Client: How can a small helical binder grip a surface that mixes exposed aromatic rings with acidic and basic side chains? It has to cover the greasy patches without stranding the charges between them. My target is superoxide dismutase.

Target sequence: MTVRTRSPPSCGQEPMTFTLPPLPYAYDALGQFMSKETLEFHHDKHHQAYVTNGNNALKGTEWEGKSLEEIVKGSFGKNPAVFNNAGQHYNHIHFWSWMKPNGGGTKLPGKLEKKINEDLGGFEKFKTDFQAAGVGQFGSGWCWLQVKNGKLEISKTPNGENPLVHGATPILGCDVWEHSYYIDYRNRRPDYLKAFVENLVNWEYVESLFDKA

Starting binder: MLEEAFEWMFSLLDSGKITKEDVREVFLDLMELLEQNPGRMTEDHIGQALIHYFEVTVWRKEKNQ

Modelled complex:
């Protein structure tokens, strides 16, 4: 049995609970609808900051080693530094996958289309109401398509909140913090939301989350 | 939040990180936001908008130098 002694100076190897996922497409792949510059700003600076600050905030807490969803739900109302960063980390992980090159369009996966018809009154009404929710989110925040009690709903939340802390499962979200759209759209949040819904949404990913909800 | 936004804007101007043209463009965007939300914008909402608009402005100028 060999005994190994560890060098004490390697303490800079602390585990990183949160990690910044790579974008699922090239930085210029979203074309005129979301610029490379916006993705550099939003993913490389802001999402990275949530990862870094979140890992720092988790140190010494009861949430070290918990799943991201457990951290978001458990820290809400208990630890704002943990919650604010974990919430935004959760939201942005999905945000990059909620978009794709040549997304949006007029055709939905059939199961999701049926549910939108039943619960939200049709795809055109969904688009109008989702955009209205994003425009109506006063200040920084997010708007959502969510599953709650087996039904699709549209909602909005301030800052870094998401539907998980309100008993719902988000299946689509749009970031309406000014940093998400100001480079490309200035103050024209309505134009950004229209572009998102019509040209960016990855409906296959939305359906995959709906199937699990 | 409004007072903090003005103090930061003046600091950015004094240091040369933004120009008077940048300020004009940001305030035109703010004016449109106010017109779209009559009677709904508090000083905190206005301050937050200005801070976020100038944050983007500074980032873009630093990236383009």
């Amino acid at each position: 049995m060999t005994v190994r002694t560890r060098s004490p100076p390697s303490c800079g190897q602390e585990p990183m609970t949160f990690t910044l996922p790579p974008l699922p497409y090239a930085y210029d792949a979203l074309g005129q609808f979301m610029s490379k510059e916006t993705l550099e700003f939003h993913h490389d600076k802001h999402h990275q900051a949530y990862v870094t600050n979140g890992n720092n905030a988790l140190k010494g807490t009861e949430w070290e080693g918990k799943s991201l969803e457990e951290i978001v739900k458990g820290s809400f109302g208990k630890n704002p530094a943990v919650f604010n960063n974990a919430g935004q980390h959760y939201n942005h992980i999905h945000f990059w996958s909620w978009m794709k090159p040549n997304g949006g369009g007029t055709k939905l996966p059939g199961k999701l289309e049926k549910k939108i018809n039943e619960d939200l009154g049709g795809f055109e009404k969904f688009k109008t109401d989702f955009q209205a929710a994003g425009v109506g989110q006063f200040g920084s925040g997010w708007c959502w398509l969510q599953v709650k009690n087996g039904k699709l709903e549209i909602s909005k939340t301030p800052n870094g909140e998401n539907p998980l802390v309100h008993g719902a499962t988000p299946i689509l979200g749009c970031d309406v913090w000014e940093h998400s759209y100001y480079i490309d759209y200035r103050n024209r949040r309505p134009d950004y939301l229209k572009a998102f819904v019509e040209n960016l949404v990855n409906w296959e990913y939305v359906e995959s989350l709906f199937d699990k909800a | 939040m409004l007072e903090e936004a003005f103090e930061w804007m003046f600091s950015l101007l004094d240091s040369g990180k933004i120009t008077k043209e940048d300020v004009r463009e940001v305030f035109l965007d703010l004016m449109e936001l106010l017109e779209q939300n009559p009677g709904r914008m508090t000083e905190d909402h206005i301050g937050q908008a200005l801070i976020h608009y100038f944050e983007v402005t500074v980032w873009r100028k630093e990236k383009n130098q």

Consultant: The binder's third helix lies along the target's F41, E178 and Y182, its second helix meets Y182, R186 and N187, and the loop between them touches F138. All structures and binding effects here come from computational prediction, with no laboratory measurement.

Client: What does N37P do in the binder's loop?

Consultant: It ranks about the same. N37 rests against the target's F138, whereas proline makes no lasting contact, so that touch seems dispensable. The starting design stays.

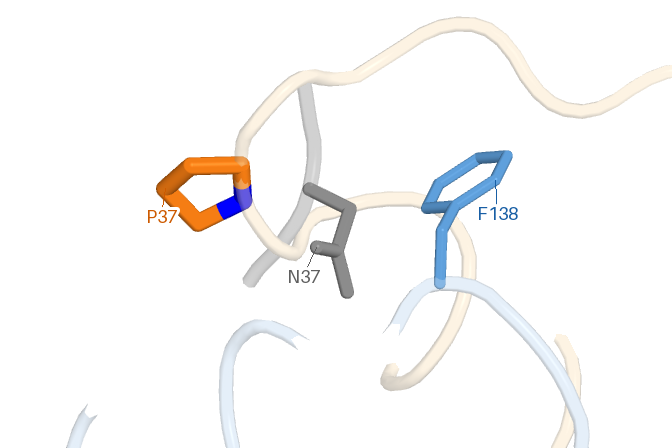
N37P near the target's F138, with the old side chain gray, the new one orange and target residues blue, as in all close-ups. Dashes in these pictures mark polar contacts in a single prediction; the text follows the consensus of the predictions, so the two can differ.

Client: And V56S, in the third helix?

Consultant: That is predicted to boost binding greatly. Valine contacts the target's F41, Y182 and I183, while serine keeps only Y182. Fewer contacts can be better: perhaps the branched valine crowds this spot and a smaller residue lets the helix settle. This becomes the best design so far.

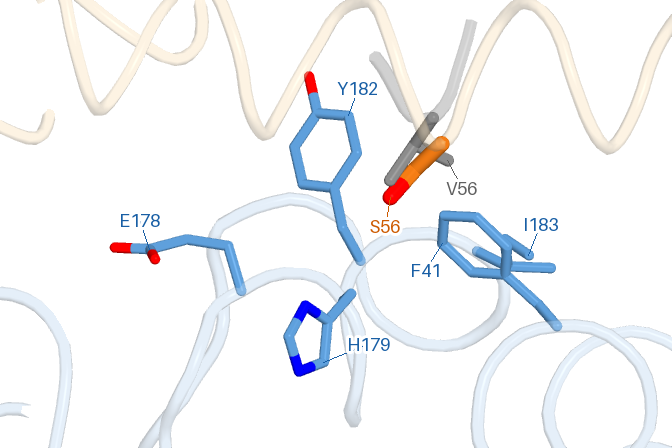
V56S with the target's F41, Y182 and I183.

Client: What about adding V23A in the second helix?

Consultant: It comes out far ahead in the prediction and is carried forward. Neither residue has a steady target contact, but the binder's H45 gains a hydrogen bond to the F138 backbone and touches G139, while its Y53 reaches N187. Alanine may let the binder's helices fit together differently.

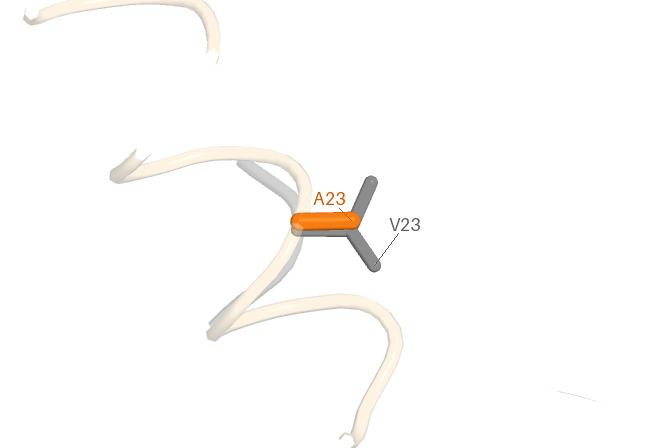
V23A, with no target residue close enough to draw.

Client: How does Q48V fare in the third helix?

Consultant: It ranks far worse. Q48 hydrogen-bonds to the target's N159 and the backbone of S140, which valine's side chain cannot do. The contacts that came with V23A also vanish, and a new bond from the binder's W59 to the E37 backbone does not appear to compensate.

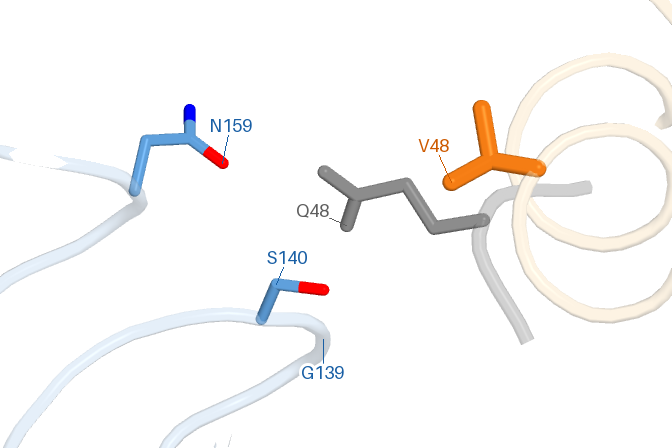
Q48V with the target's G139, S140 and N159.

Client: Does V26T matter, in the second helix?

Consultant: Yes, it is predicted to diminish binding sharply. Both residues only graze the target's Y182 and R186, so the contacts don't explain it. Swapping a methyl for a hydroxyl may disturb nonpolar packing within the binder.

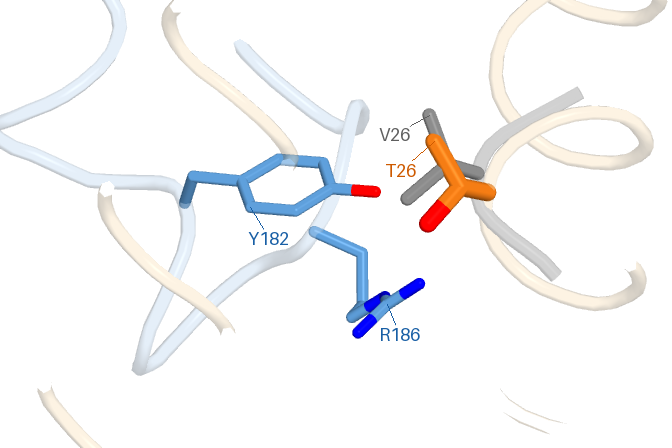
V26T with the target's Y182 and R186.

Client: What happens with W59F, late in the third helix?

Consultant: The design falls far behind in the prediction. Phenylalanine meets the same target residues, E40, F41 and K45, yet farther along the binder, H45 and Q48 lose their backbone hydrogen bonds to F138 and S140. The larger tryptophan ring may hold the whole helix in position.

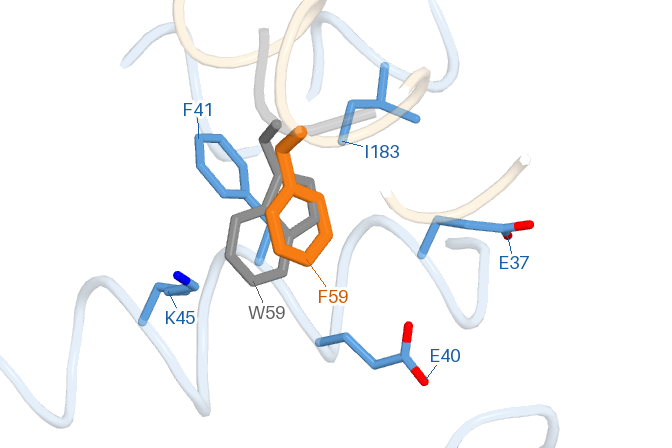
W59F with the target's E40, F41 and K45.

Client: And A49F, in the middle of that helix?

Consultant: It ranks far worse. Alanine just brushes the target's E178, and with phenylalanine the binder has no reliable placement. There is probably no room for a ring.

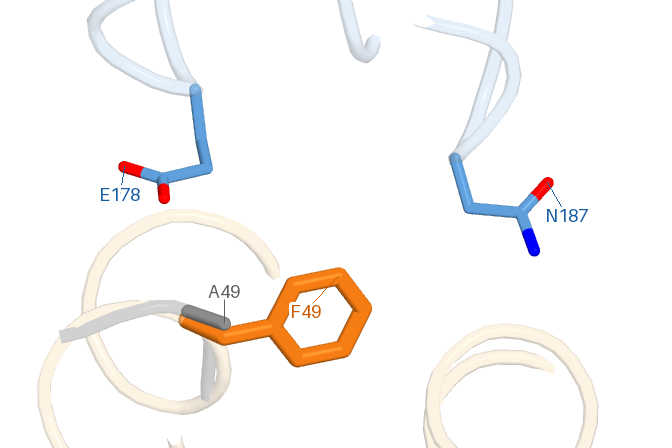
A49F overlaid on the earlier design's pose, with the target's E178 and N187.

Client: What about reversing a charge on that helix with E55R?

Consultant: Predicted binding drops steeply. E55 lies against the target's F41 and hydrogen-bonds to H46, while the arginine design yields no trustworthy binding arrangement. A long, positive side chain plausibly sits badly near the target's K45.

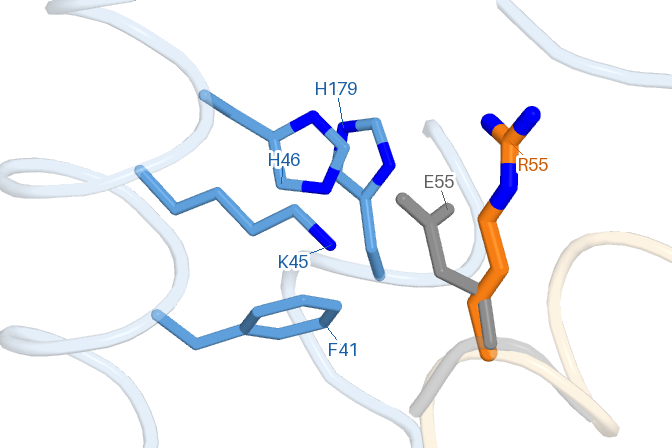
E55R overlaid on the earlier design's pose, with the target's F41, K45 and H46.

Client: How about K63L, near the binder's C-terminus?

Consultant: That comes out well behind in the prediction. Lysine only skims the target's E40, and leucine leans on E37 instead. The binder's W59 gains a bond to the E37 backbone, but the contacts that came with V23A are lost. This acidic edge may prefer a positive neighbour.

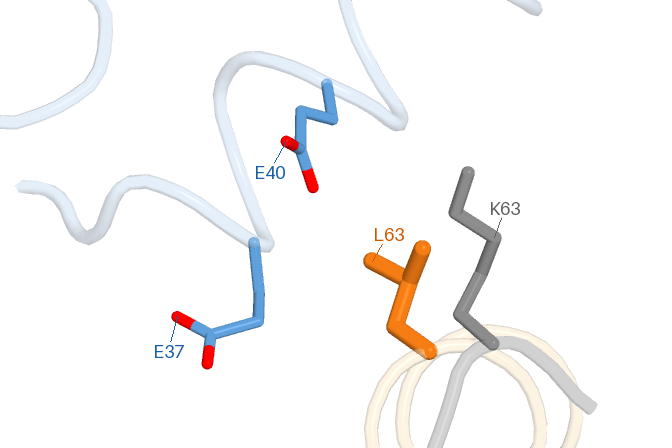
K63L with the target's E37 and E40.

Client: What does H52Q do, midway along the third helix?

Consultant: It is predicted to boost binding. Histidine hydrogen-bonds to the target's S140 and E178 and touches W177. Glutamine gives up W177 but keeps those bonds, adding others to the H179 side chain and the backbones of E178 and H179. Its flexible amide, both donor and acceptor, seems suited to this polar pocket. The binder's A49 also settles against E178. This is now the best design so far.

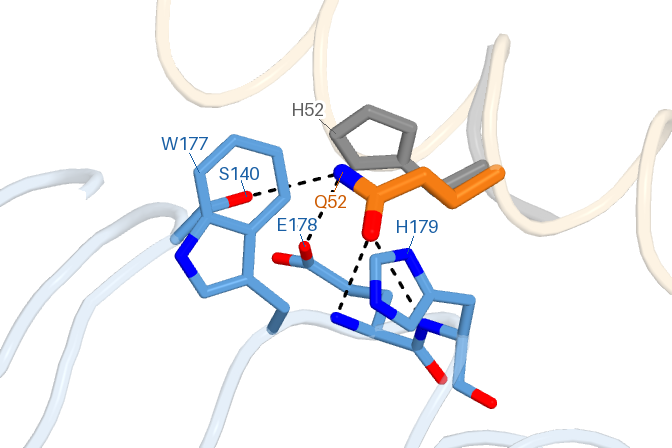
H52Q with the target's S140, W177, E178 and H179.

Client: And Y53F, next door?

Consultant: It ranks worse. Both rings lie against the target's E178 and Y182, so the contacts offer no clear reason. The tyrosine hydroxyl may suit the polar surroundings.

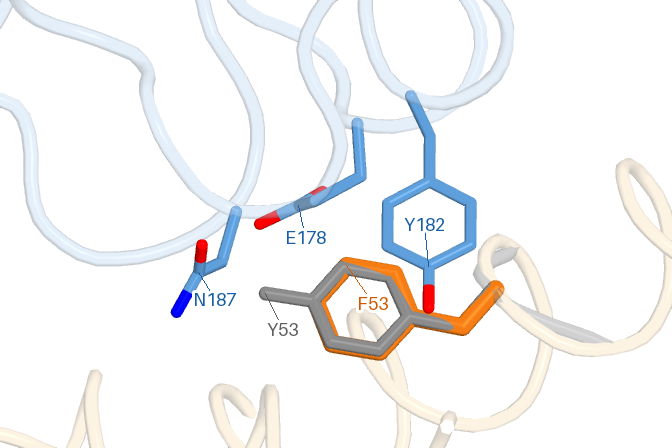
Y53F with the target's E178, Y182 and N187.

Client: What if binder position 56 changes again, with S56W?

Consultant: The design ranks far worse. Beyond serine's contact with Y182, tryptophan reaches the target's F41, I183 and R186 and hydrogen-bonds to E37. However, the binder's D29 loses its packing against R186 and N187, and N37 leaves F138. As with valine, bulk here seems to hinder the overall fit.

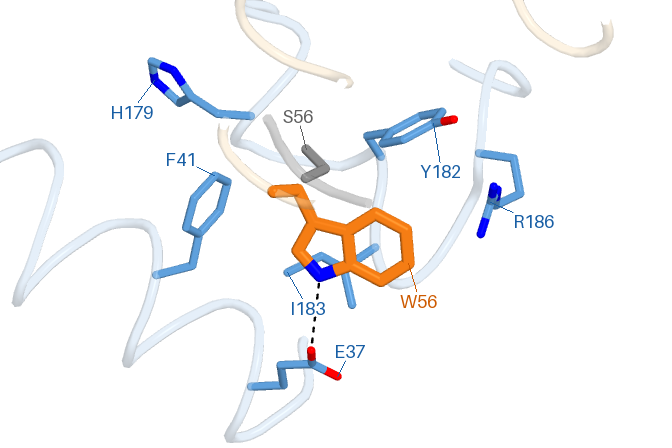
S56W with the target's E37, F41, Y182, I183 and R186.

Client: How does Q48R compare?

Consultant: It is predicted to diminish binding greatly. Arginine only glances off the target's S140, N159 and W177, without glutamine's hydrogen bonds. Together with Q48V, this suggests that the amide's length and geometry matter, and polarity alone is not enough.

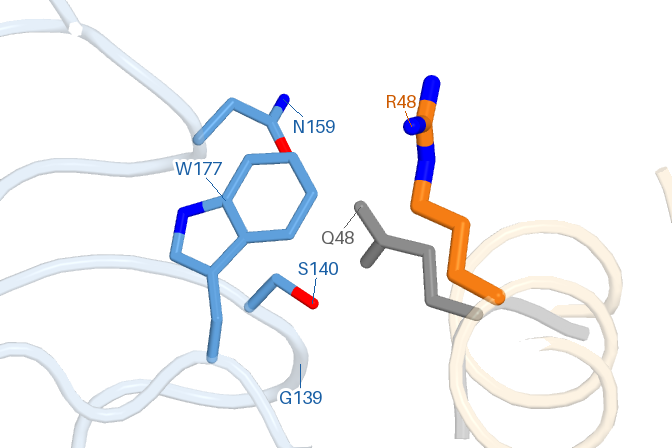
Q48R with the target's S140, N159 and W177.

Client: And V26I, back in the second helix?

Consultant: The prediction is essentially unchanged, so valine stays. Isoleucine also makes only faint contact with the target's Y182 and R186. Given the threonine result, staying nonpolar seems more important than exact size.

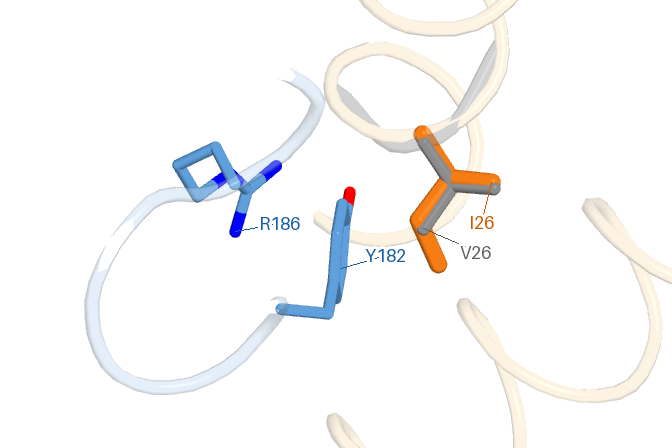
V26I with the target's Y182 and R186.

Client: What about a different ring, with Y53H?

Consultant: It comes out far behind in the prediction. Tyrosine lies against the target's E178 and Y182, but with histidine the binder cannot be placed with confidence. The smaller, more polar ring may cover that surface poorly.

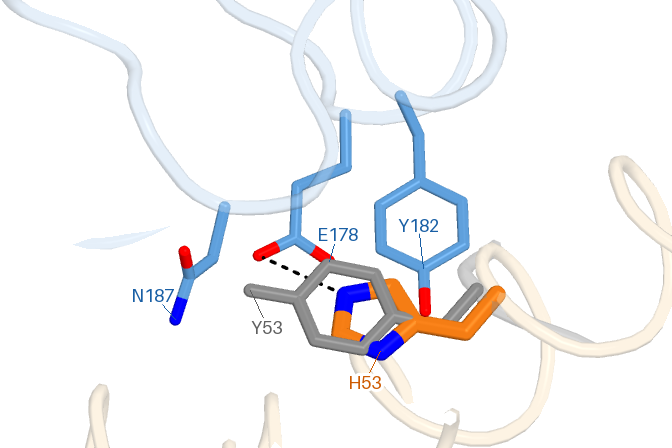
Y53H with the target's E178, Y182 and N187.

Client: How does R40F do in the binder's loop?

Consultant: It ranks worse. Both side chains contact the target's F138, and the mutation brings the binder's M41 against it too. The contacts leave the drop unexplained, but pairing aromatic rings is no guarantee of a gain.

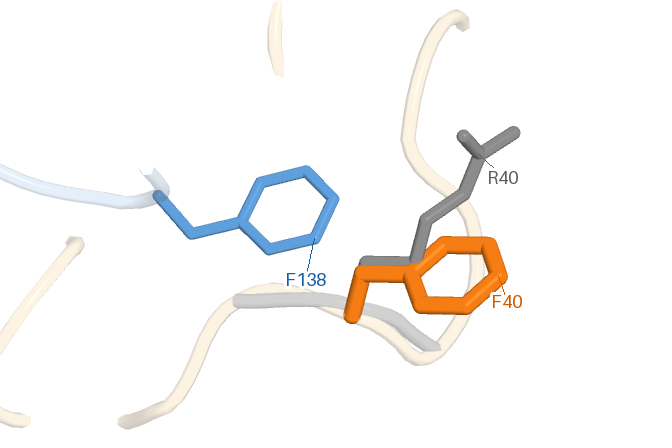
R40F with the target's F138.

Client: What is the effect of E55T?

Consultant: It is predicted to diminish binding. In the best design so far, E55 forms a salt bridge with the target's K45 as well as its hydrogen bond to H46. Threonine keeps only the F41 contact. The binder's Q48 gains a bond to S140, but Q52 loses its bonds to S140 and E178. The carboxylate seems to steady the neighbouring network.

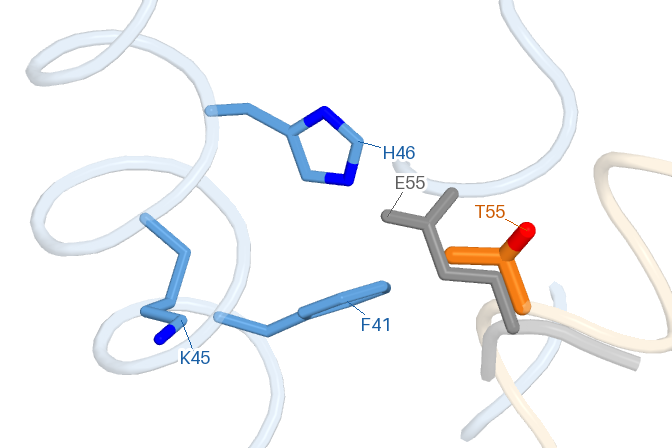
E55T with the target's F41, K45 and H46.

Client: And Y53M?

Consultant: That design ranks far worse. Methionine keeps the contact with the target's Y182 but loses E178. Since phenylalanine costs less than histidine or methionine, the position appears to need a six-membered aromatic ring, preferably with its hydroxyl.

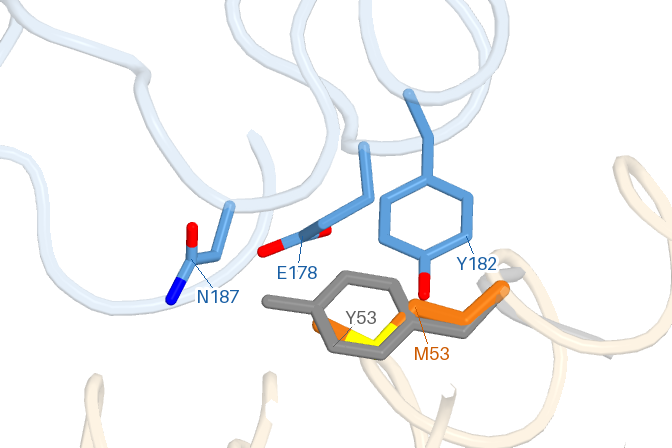
Y53M with the target's E178, Y182 and N187.

Client: Which design is best overall?

Consultant: The one carrying V23A, H52Q and V56S. It ranks far better than the start, and its predicted interface is confident.

Final binder: MLEEAFEWMFSLLDSGKITKEDAREVFLDLMELLEQNPGRMTEDHIGQALIQYFESTVWRKEKNQ

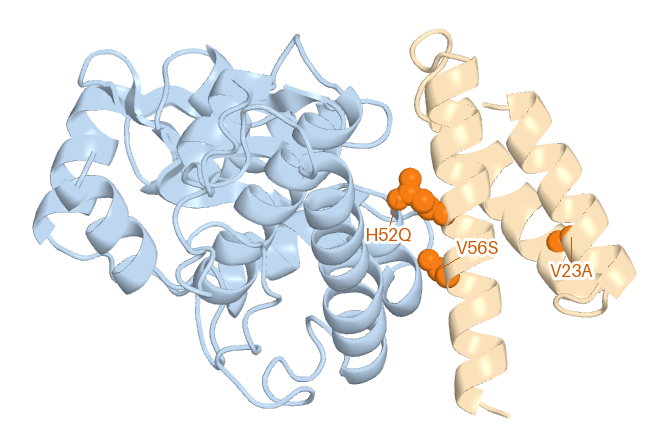
The final complex, with the target pale blue, the binder pale orange and side chains that differ from the start as orange spheres.

Client: So what does this target want from a binder?

Consultant: The predictions favor a helix with glutamines at binder positions 48 and 52, hydrogen-bonding to the target's S140, N159, E178 and H179. They favor tyrosine at 53 against E178 and Y182, glutamate at 55 facing K45 and H46, tryptophan at 59 over E40, F41 and K45, and lysine at 63, which ends up salt-bridged to E40. The binder's D29, E32 and H45 also hydrogen-bond to the target, though no mutation probes them.

Small residues are favored at binder positions 49 and 56, as are alanine at 23 and a nonpolar side chain at 26, although those last two hardly meet the target. The predictions argue against bulk at 49 or 56, a positive charge at 55, and hydrophobic replacements for Q48, R40 or K63. Extra contacts at one position are worth little if the rest of the interface loosens.